Designing a nanobody against a DUF2158 domain-containing protein

The target, a DUF2158 domain-containing protein from Burkholderiales: MSKNAYIHSKVVYREGDGPNIIIPKGPCEIEETAQDVTISWADGDTHGATAIPISDFKRYVASKAIEILEPKPA

The starting nanobody, numbered sequentially along its chain: QVQLVESGGGSVQAGGSLRLSCAASGTLSGIQVMGWFRQAPGKEREGVAALLTRGTMTYYADSVKGRFTVSLDNAKNTVYLQMNSLKPEDTALYYCAAGRIRRGYYNEFDFADYWGQGTQVTVSA

In silico complex, binder last:
Amino acid sequence: MSKNAYIHSKVVYREGDGPNIIIPKGPCEIEETAQDVTISWADGDTHGATAIPISDFKRYVASKAIEILEPKPA
Amino acid sequence: QVQLVESGGGSVQAGGSLRLSCAASGTLSGIQVMGWFRQAPGKEREGVAALLTRGTMTYYADSVKGRFTVSLDNAKNTVYLQMNSLKPEDTALYYCAAGRIRRGYYNEFDFADYWGQGTQVTVSA
Repeated sequence: MSKNAYIHSKVVYREGDGPNIIIPKGPCEIEETAQDVTISWADGDTHGATAIPISDFKRYVASKAIEILEPKPA
Repeated sequence: QVQLVESGGGSVQAGGSLRLSCAASGTLSGIQVMGWFRQAPGKEREGVAALLTRGTMTYYADSVKGRFTVSLDNAKNTVYLQMNSLKPEDTALYYCAAGRIRRGYYNEFDFADYWGQGTQVTVSA
């Protein structure tokens, strides 16, 4: 299931020797799979999606660069 | 493992509408993205519209924004492309595709692991 999240500081991810992927500040959706977390965003003119390893995602959450948004309590 | 069957193509005059359907079957547990590509004669296949199967995000090529709408019926595992205000330049073979989001790339159309056979859309002036 996907969850809502918020990127508080620009996240830069690079897989191996590939180009840097920049995940912009703002709202996003995340989905955890077996070994990855997918992150998708669409905010005005910026849009994209990428996957990162679960370990990298956990580090970004621990550093508060990424905040997982809980559903609003009733 | 995943079978994709397109339908709904045909001929229409400019300004008209068509709705494409793509029924997915097989082992769908790893599918994160479904969407549509097209290929006109003599041109490269290009992404048209995509959606996340377990999220709310949808993506469109700039050339179709505001005219095309992608949607998913999860109960039927069927993705649709509603094409309005069609133009002759929309003439192409339209393919359904399904797959997953890759590490290190953020192009919303770089997901396709599975392809349908394609359905022809022809828009006459």

Every structure and binding effect described here is computed, not measured.

1. What does Tyr106→Asn do in the binder's CDR3? Predicted affinity increases, and this variant becomes the running best. The tyrosine lay against target Ile21 and Trp41 and made a backbone hydrogen bond with Ala49; the smaller asparagine keeps only the Trp41 contact. Elsewhere, binder Leu52 gains contact with target Ser40, while binder Thr56 packs less against target Glu29. These contacts do not readily explain the gain, but an aromatic ring is evidently dispensable here.

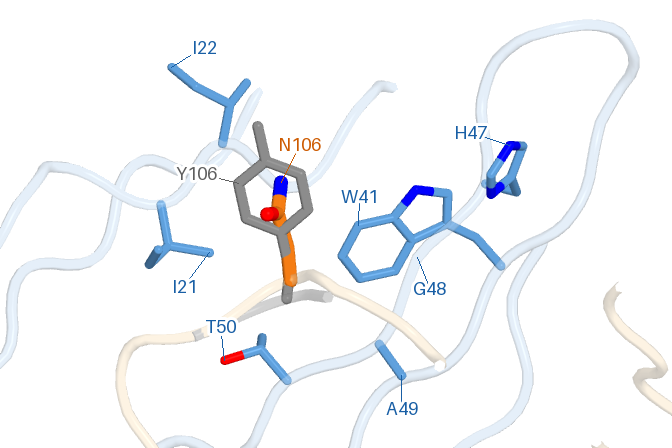
Tyr106→Asn near target Ile21, Trp41 and Ala49, with the old side chain gray, the new one orange and target residues blue. The close-ups each come from a single predicted structure, whose polar contacts are dashed; the text follows the consensus of the predictions, so the two can differ.

2. How does Gly55→Tyr/Gly104→Ile/Asn106→Asp fare? It ranks far worse than the running best, and no reliable complex is predicted. Binder Gly55 in CDR2 grazed target Ser2 and Glu29, Gly104 in CDR3 grazed target Glu15, Ile21, Thr50 and Ala51, and Asn106 rested on target Trp41. Large side chains may not fit where the glycines were, though the new negative charge could also contribute.

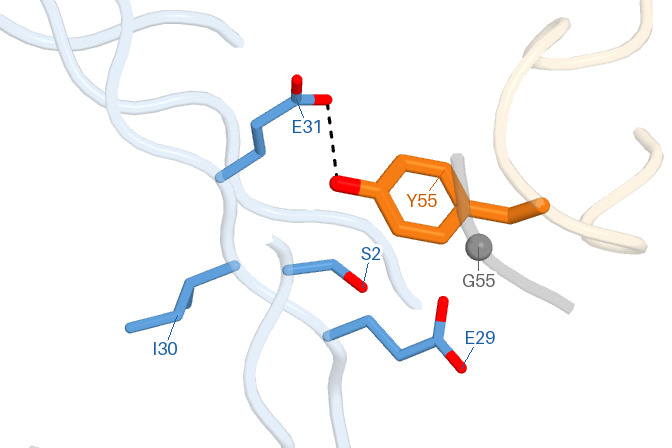
Gly55→Tyr near target Ser2, Glu29, Ile30 and Glu31.

3. What follows from Arg103→Tyr/Tyr105→Asn in CDR3? Predicted binding is much weaker, and the binder's placement becomes uncertain. Its Arg103 formed salt bridges with target Glu15 and Asp36 and packed against Ala51 and Pro53. A neutral tyrosine cannot pair with those acids, which is a plausible cause. Binder Tyr105 bonded to target Thr50 through its backbone, something asparagine could in principle also do.

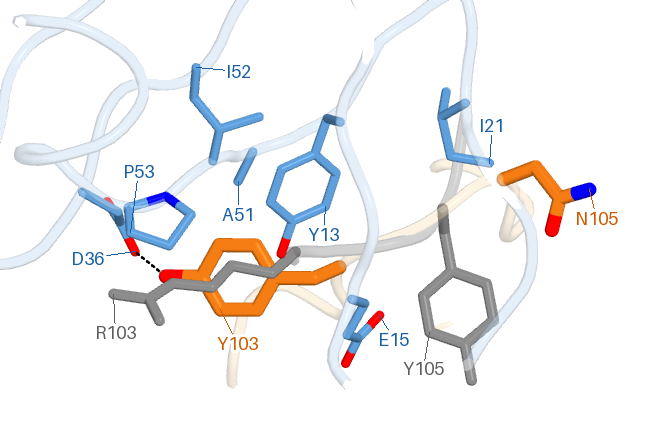
Arg103→Tyr/Tyr105→Asn with target Glu15, Ile21, Asp36, Ala51 and Pro53.

4. Where does Gly55→Arg/Thr56→Leu/Gly104→Tyr rank? Far worse, with no dependable pose. Binder Thr56 hydrogen-bonded to target Glu29 through both backbone and side chain, and leucine lacks the hydroxyl for the side-chain bond. Both glycines also give way to long or bulky residues, so crowding and lost bonding cannot be told apart.

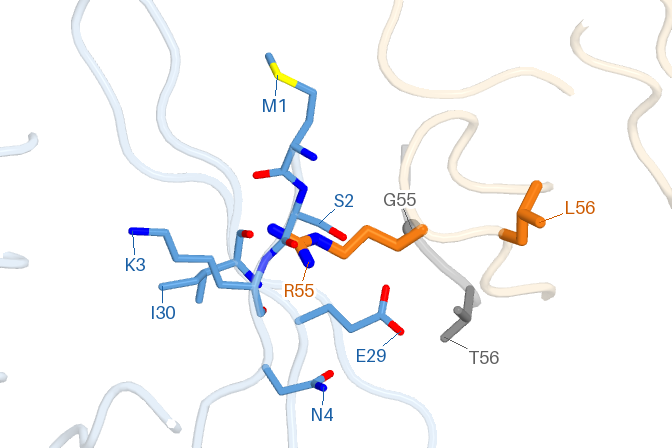
Gly55→Arg/Thr56→Leu, overlaid on the earlier pose, near target Ser2 and Glu29.

5. What is the effect of Gly55→Ser/Arg102→Ile? The pair is computed to be strongly unfavorable, leaving no trustworthy model of the complex. Binder Arg102 made a backbone-to-backbone hydrogen bond with target Ala51, and Gly55 only brushed the target. Branched isoleucine might disturb the CDR3 backbone, or even a small serine might disrupt a CDR2 shape that needs glycine. Neither replacement is isolated.

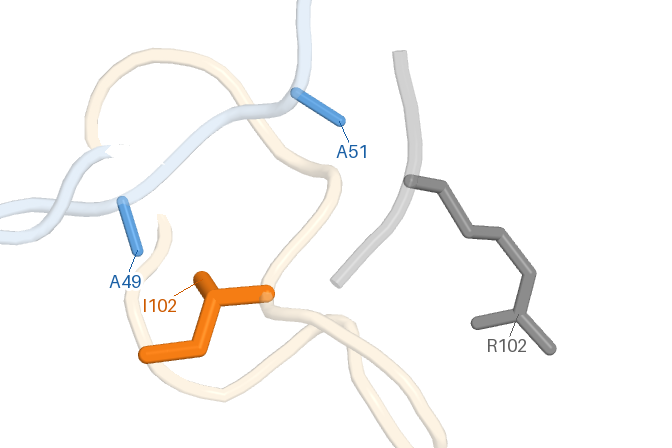
Arg102→Ile, overlaid on the earlier pose, beside target Ala49 and Ala51.

6. How does CDR2 respond to Gly55→Phe/Tyr59→Lys? Predicted affinity decreases sharply. The new phenylalanine spreads over target Ser2, Glu29, Ile30, Glu31, Thr38 and Ser40, but binder Arg54 loses its backbone pairing with Ser2. Binder Tyr59 had hydrogen-bonded to the backbone of target Trp41 and Gly48 and packed on His47 and Gly48, whereas lysine makes no lasting contact. The added packing apparently cannot make up for these losses.

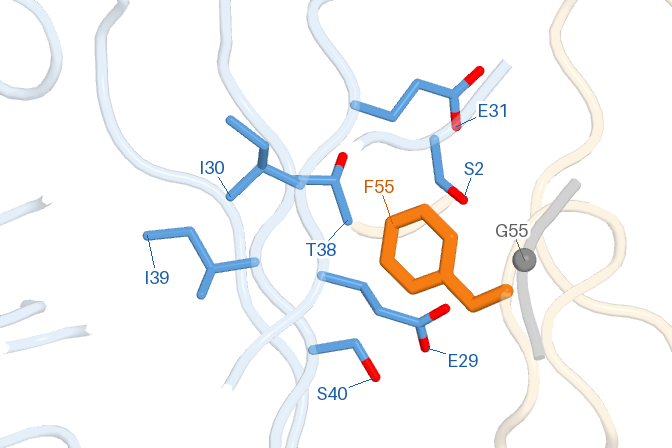
Gly55→Phe among target Ser2, Glu29, Ile30, Glu31, Thr38 and Ser40.

7. What happens with Arg103→Ile? The design ranks far worse and has no reliable pose. Isoleucine is hydrophobic and might suit target Ala51 and Pro53, but it has neither the length nor the charge to bridge to target Glu15 and Asp36. As the only replacement in this step, it shows directly how much the prediction depends on binder Arg103.

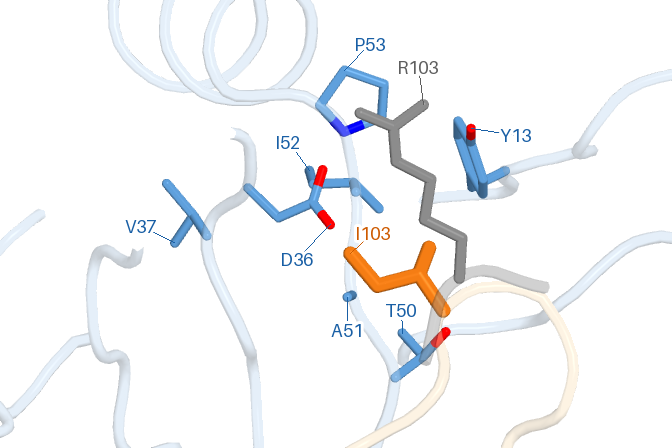
Arg103→Ile, overlaid on the earlier pose, near target Asp36, Ala51 and Pro53.

8. What comes of Arg54→Leu/Ile101→Phe/Tyr105→Arg? Predicted binding is far weaker, and no convincing complex emerges. Binder Arg54 packed on target Met1 and Glu31, bonded to Ser2 through its backbone and formed a salt bridge with Glu31, which leucine cannot do. Binder Ile101 sat against target Thr38, Ala49 and Thr50, where a ring may be too large. Position 105, whose backbone bonded to Thr50, also gains a charge. Any of these could be responsible.

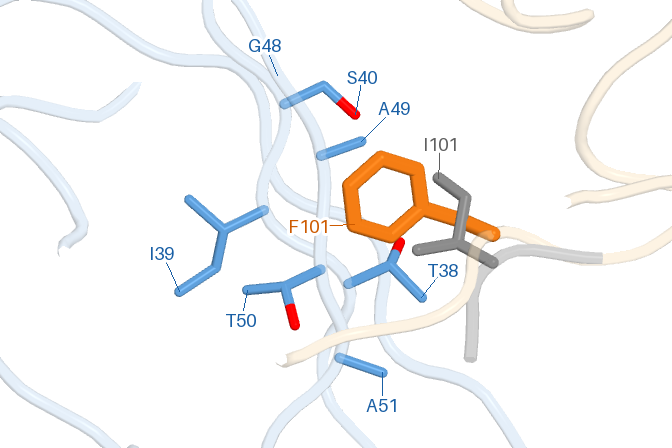
Ile101→Phe, overlaid on the earlier pose, against target Thr38, Ala49 and Thr50.

9. What does Tyr105→Gly do? Predicted affinity is essentially unchanged, and the running best stays as it is. Glycine makes the same backbone hydrogen bond to target Thr50 as tyrosine did, suggesting that the ring adds little. Other contacts are traded: binder Gly104 gains a backbone bond with target Ala51, for example, while binder Gln32 loses its bond to target Thr38.

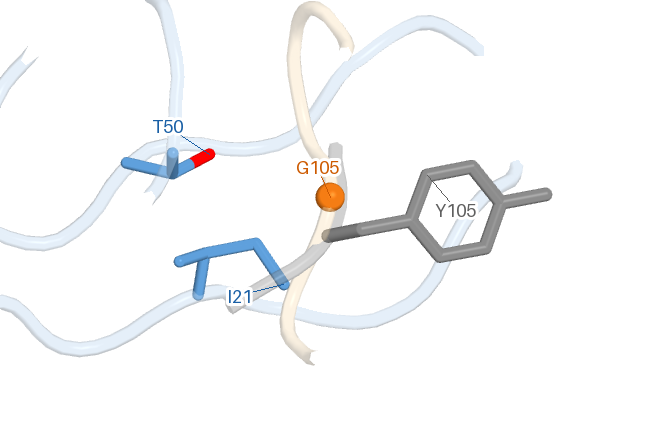
Tyr105→Gly beside target Ile21 and Thr50.

10. How does Leu52→Phe/Tyr105→Val compare? It ranks better and is carried forward as the running best. In the binder's CDR2, Leu52 touched target Ser40, and phenylalanine extends that packing to Thr38 and Ala49. Val105 preserves the backbone bond to target Thr50. Binder Arg103 gains a bond to the backbone of target Gln35, while binder Arg102 loses its pairing with target Ala51. Broader coverage of these small residues may help, but the credit belongs to the pair.

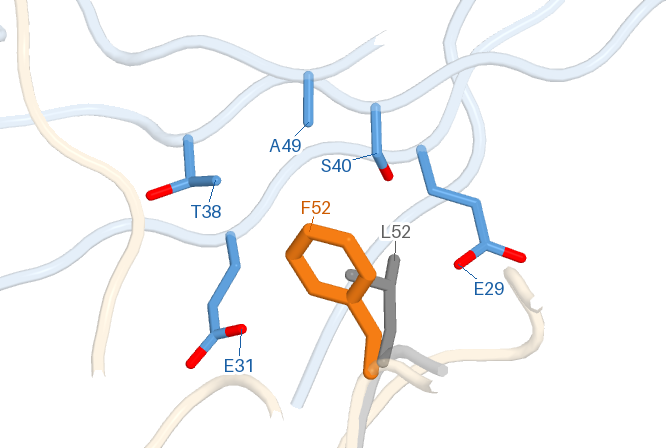
Leu52→Phe near target Thr38, Ser40 and Ala49.

11. What is predicted for Arg54→Gly/Thr56→Ile? Affinity is predicted to decrease greatly, and the pose is no longer dependable. Glycine removes the side chain that paired with target Glu31, while isoleucine keeps threonine's branching but lacks the hydroxyl that bonded to target Glu29. CDR2 thus gives up its polar partners for both neighboring acids, a likely source of the loss.

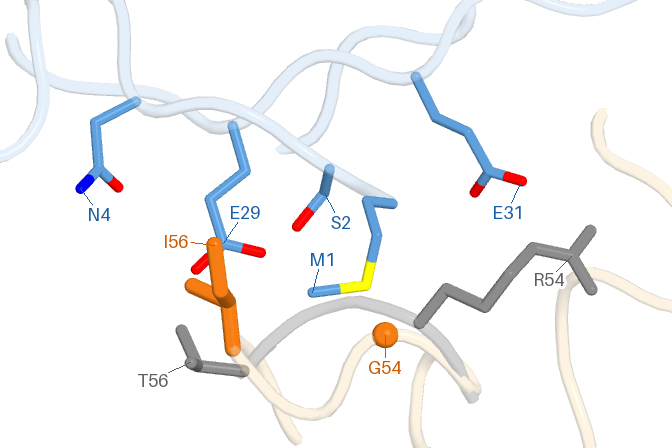
Arg54→Gly/Thr56→Ile, overlaid on the earlier pose, near target Ser2, Glu29 and Glu31.

12. How does Thr56→Phe turn out? It is computed to be very unfavorable. Phenylalanine still packs on target Glu29 and keeps the backbone hydrogen bond to it, but the side-chain bond is gone. Farther off, binder Arg102 regains its pairing with target Ala51, and binder Glu108 loses contact with target Gly48. This single replacement suggests that Glu29 is better served by a small hydrogen-bond donor than by a nonpolar ring.

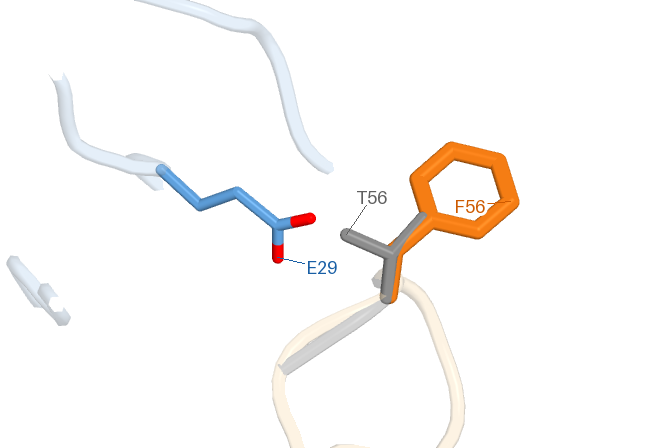
Thr56→Phe beside target Glu29.

13. What about Phe52→His/Thr56→Ala/Glu108→Ser? This variant ranks much worse and cannot be placed reliably. Histidine puts a more polar ring where binder Phe52 covered target Thr38, Ser40 and Ala49. Alanine removes the hydroxyl facing target Glu29, and serine may be too short to take over the bond from binder Glu108 to target His47. The result fits a need for Thr56 without isolating it.

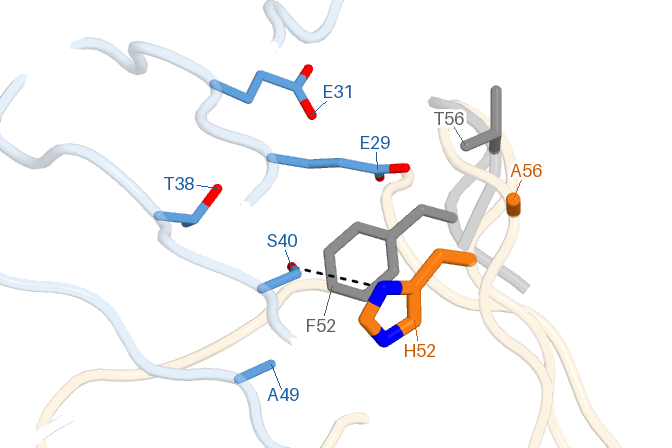
Phe52→His/Thr56→Ala with target Glu29, Thr38, Ser40 and Ala49.

14. What does Gly55→Tyr do by itself? Predicted binding is far weaker, with no credible pose. Binder Gly55 made only glancing contact with target Ser2 and Glu29, yet it lies between Arg54 and Thr56, which both bond to the target. It may permit a backbone shape or a close approach that other residues hinder. This replacement could have been enough to cause the loss in step 2.

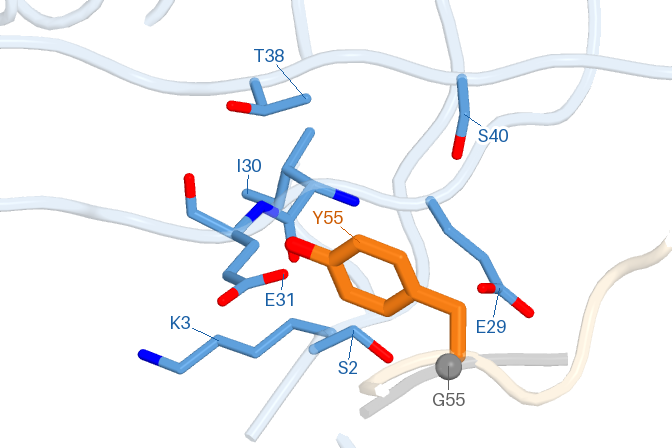
Gly55→Tyr, overlaid on the earlier pose, near target Ser2, Glu29 and Glu31.

15. What results from Phe52→Leu/Met57→Leu/Asn106→Gln? Predicted affinity increases, making this the running best. The restored Leu52 packs on target Glu29 and Ser40, giving up Thr38 and Ala49. Leu57 keeps methionine's contacts with target Glu29, Ser40 and Trp41, though not Ala42. Where Asn106 by now touched only target Ile21, the longer glutamine hydrogen-bonds to the backbone of Ile22, packs on Trp41 and pairs its own backbone with Ala49. That extra reach is a plausible benefit, although the replacements are not tested separately.

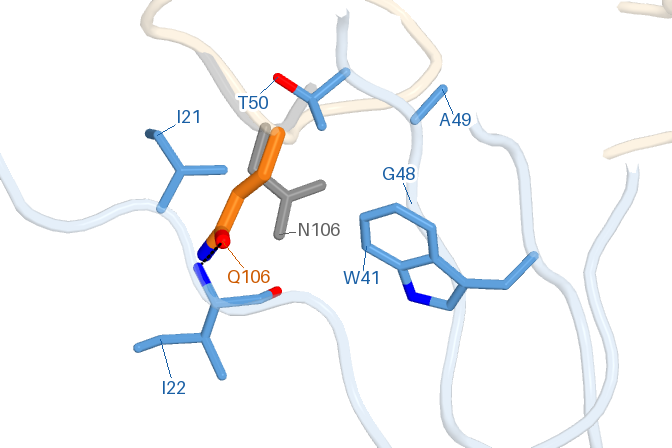
Asn106→Gln with target Ile21, Ile22, Trp41 and Ala49.

16. Where does Arg54→Ile/Thr56→Tyr leave the design? It ranks far worse, and its pose is uncertain. Isoleucine cannot reproduce the salt bridge from binder Arg54 to target Glu31. Tyrosine does carry a hydroxyl, but much farther from the backbone than threonine's, so it is probably poorly placed to bond with target Glu29.

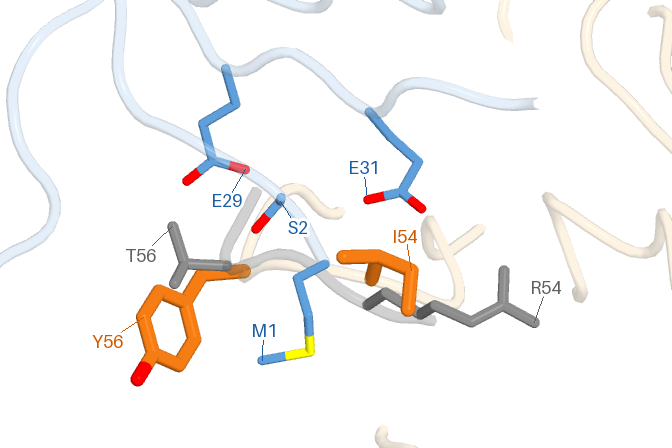
Arg54→Ile/Thr56→Tyr near target Met1, Ser2, Glu29 and Glu31.

17. How is Leu57→Ile/Arg103→Lys received? The pair is computed to be highly unfavorable and yields no reliable complex. Isoleucine branches closer to the backbone than leucine and may fit poorly against target Glu29, Ser40 and Trp41. Lysine keeps the positive charge but lacks the broad guanidinium group with which arginine can engage both target Glu15 and Asp36. Both replacements are chemically conservative, and either could be at fault.

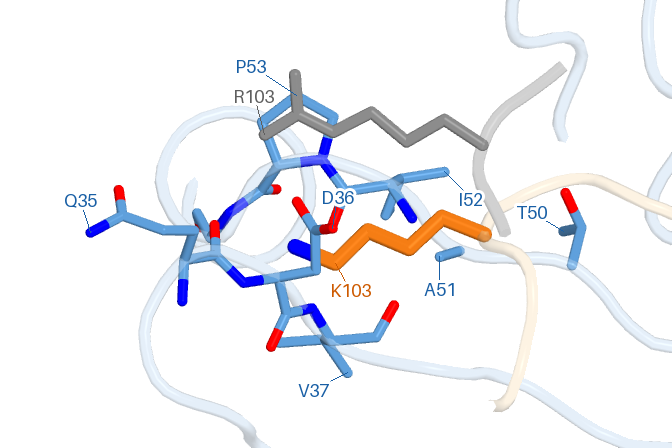
Arg103→Lys, overlaid on the earlier pose, near target Asp36, Ala51 and Pro53.

18. What is the result of Leu57→Ile/Gly104→Ala/Val105→Pro? Predicted affinity decreases steeply, again without a dependable pose. Proline has no backbone NH and restricts the loop, so it may break the bond that binder Val105 made to target Thr50. Alanine adds a methyl group where binder Gly104 skimmed the target. Ile57 is shared with step 17, which makes it suspect without proving it the cause.

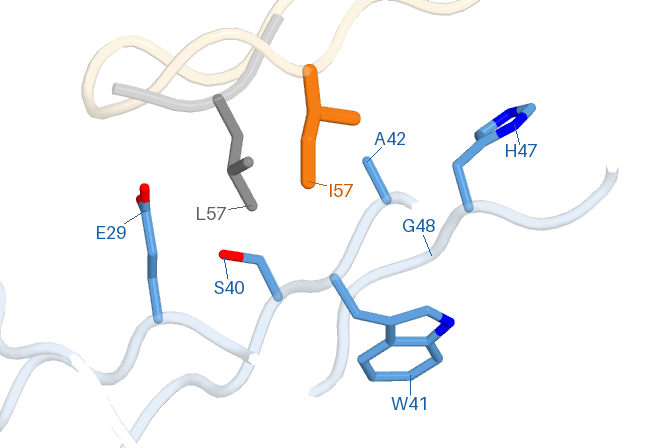
Leu57→Ile near target Glu29, Ser40 and Trp41.

19. What does Val105→Ser/Asn107→Trp bring to CDR3? Predicted binding is much weaker. Binder Asn107 scarcely touched target Ala49, whereas tryptophan packs on Gly48 and Ala49 and pairs its backbone with Ala49. However, Ser105 lacks valine's backbone bond to target Thr50, binder Gln106 loses its bond to target Ile22, and binder Arg103 loses its salt bridge with target Glu15. The loop seems to shift, gaining local contact at the expense of its other attachments.

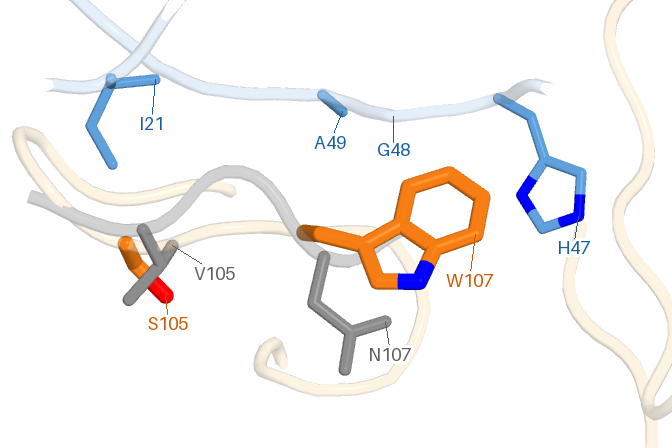
Val105→Ser/Asn107→Trp with target Ile21, His47, Gly48 and Ala49.

The best design overall comes from step 15. It carries Met57→Leu/Tyr105→Val/Tyr106→Gln relative to the start, ranks far better than the start, and has a confidently predicted interface.

Its sequence: QVQLVESGGGSVQAGGSLRLSCAASGTLSGIQVMGWFRQAPGKEREGVAALLTRGTLTYYADSVKGRFTVSLDNAKNTVYLQMNSLKPEDTALYYCAAGRIRRGVQNEFDFADYWGQGTQVTVSA

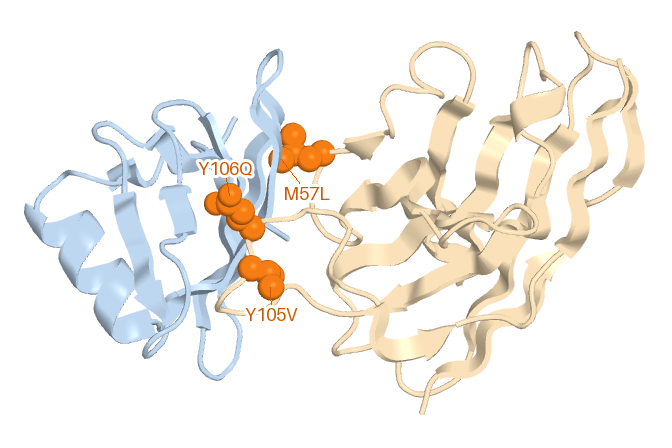
The final complex, with the target pale blue, the binder pale orange and side chains that differ from the start as orange spheres.

The predictions favor a binder that meets this target's acidic residues with well-placed polar groups. In CDR3, that means Arg103 between target Glu15 and Asp36. In CDR2, it means Thr56 at target Glu29 and Arg54 at target Glu31, with Gly55 between them. Single replacements support the choices at 55, 56 and 103, while the case for Arg54 rests on contacts and combined replacements.

Along the target's strands, the favored design packs binder Leu52 and Leu57 against Glu29 and Ser40, and binder Ile101 against Thr38, Ala49 and Thr50. Binder Tyr59 and Glu108 supply hydrogen bonds around target Trp41, His47 and Gly48, and binder Gln106 reaches the backbone of target Ile22. Binder positions 102, 105 and 106 bond through their backbones to target Ala49, Thr50 and Ala51, and position 105 accepts side chains as different as tyrosine, glycine and valine.

The predictions disfavor bulk at binder position 55 and nonpolar replacements at 56 or 103. Less conclusively, they argue against replacing binder Arg54, Tyr59 or Gly104, or placing isoleucine at 57. They also disfavor adding large aromatic side chains when existing hydrogen bonds and salt bridges are lost in exchange.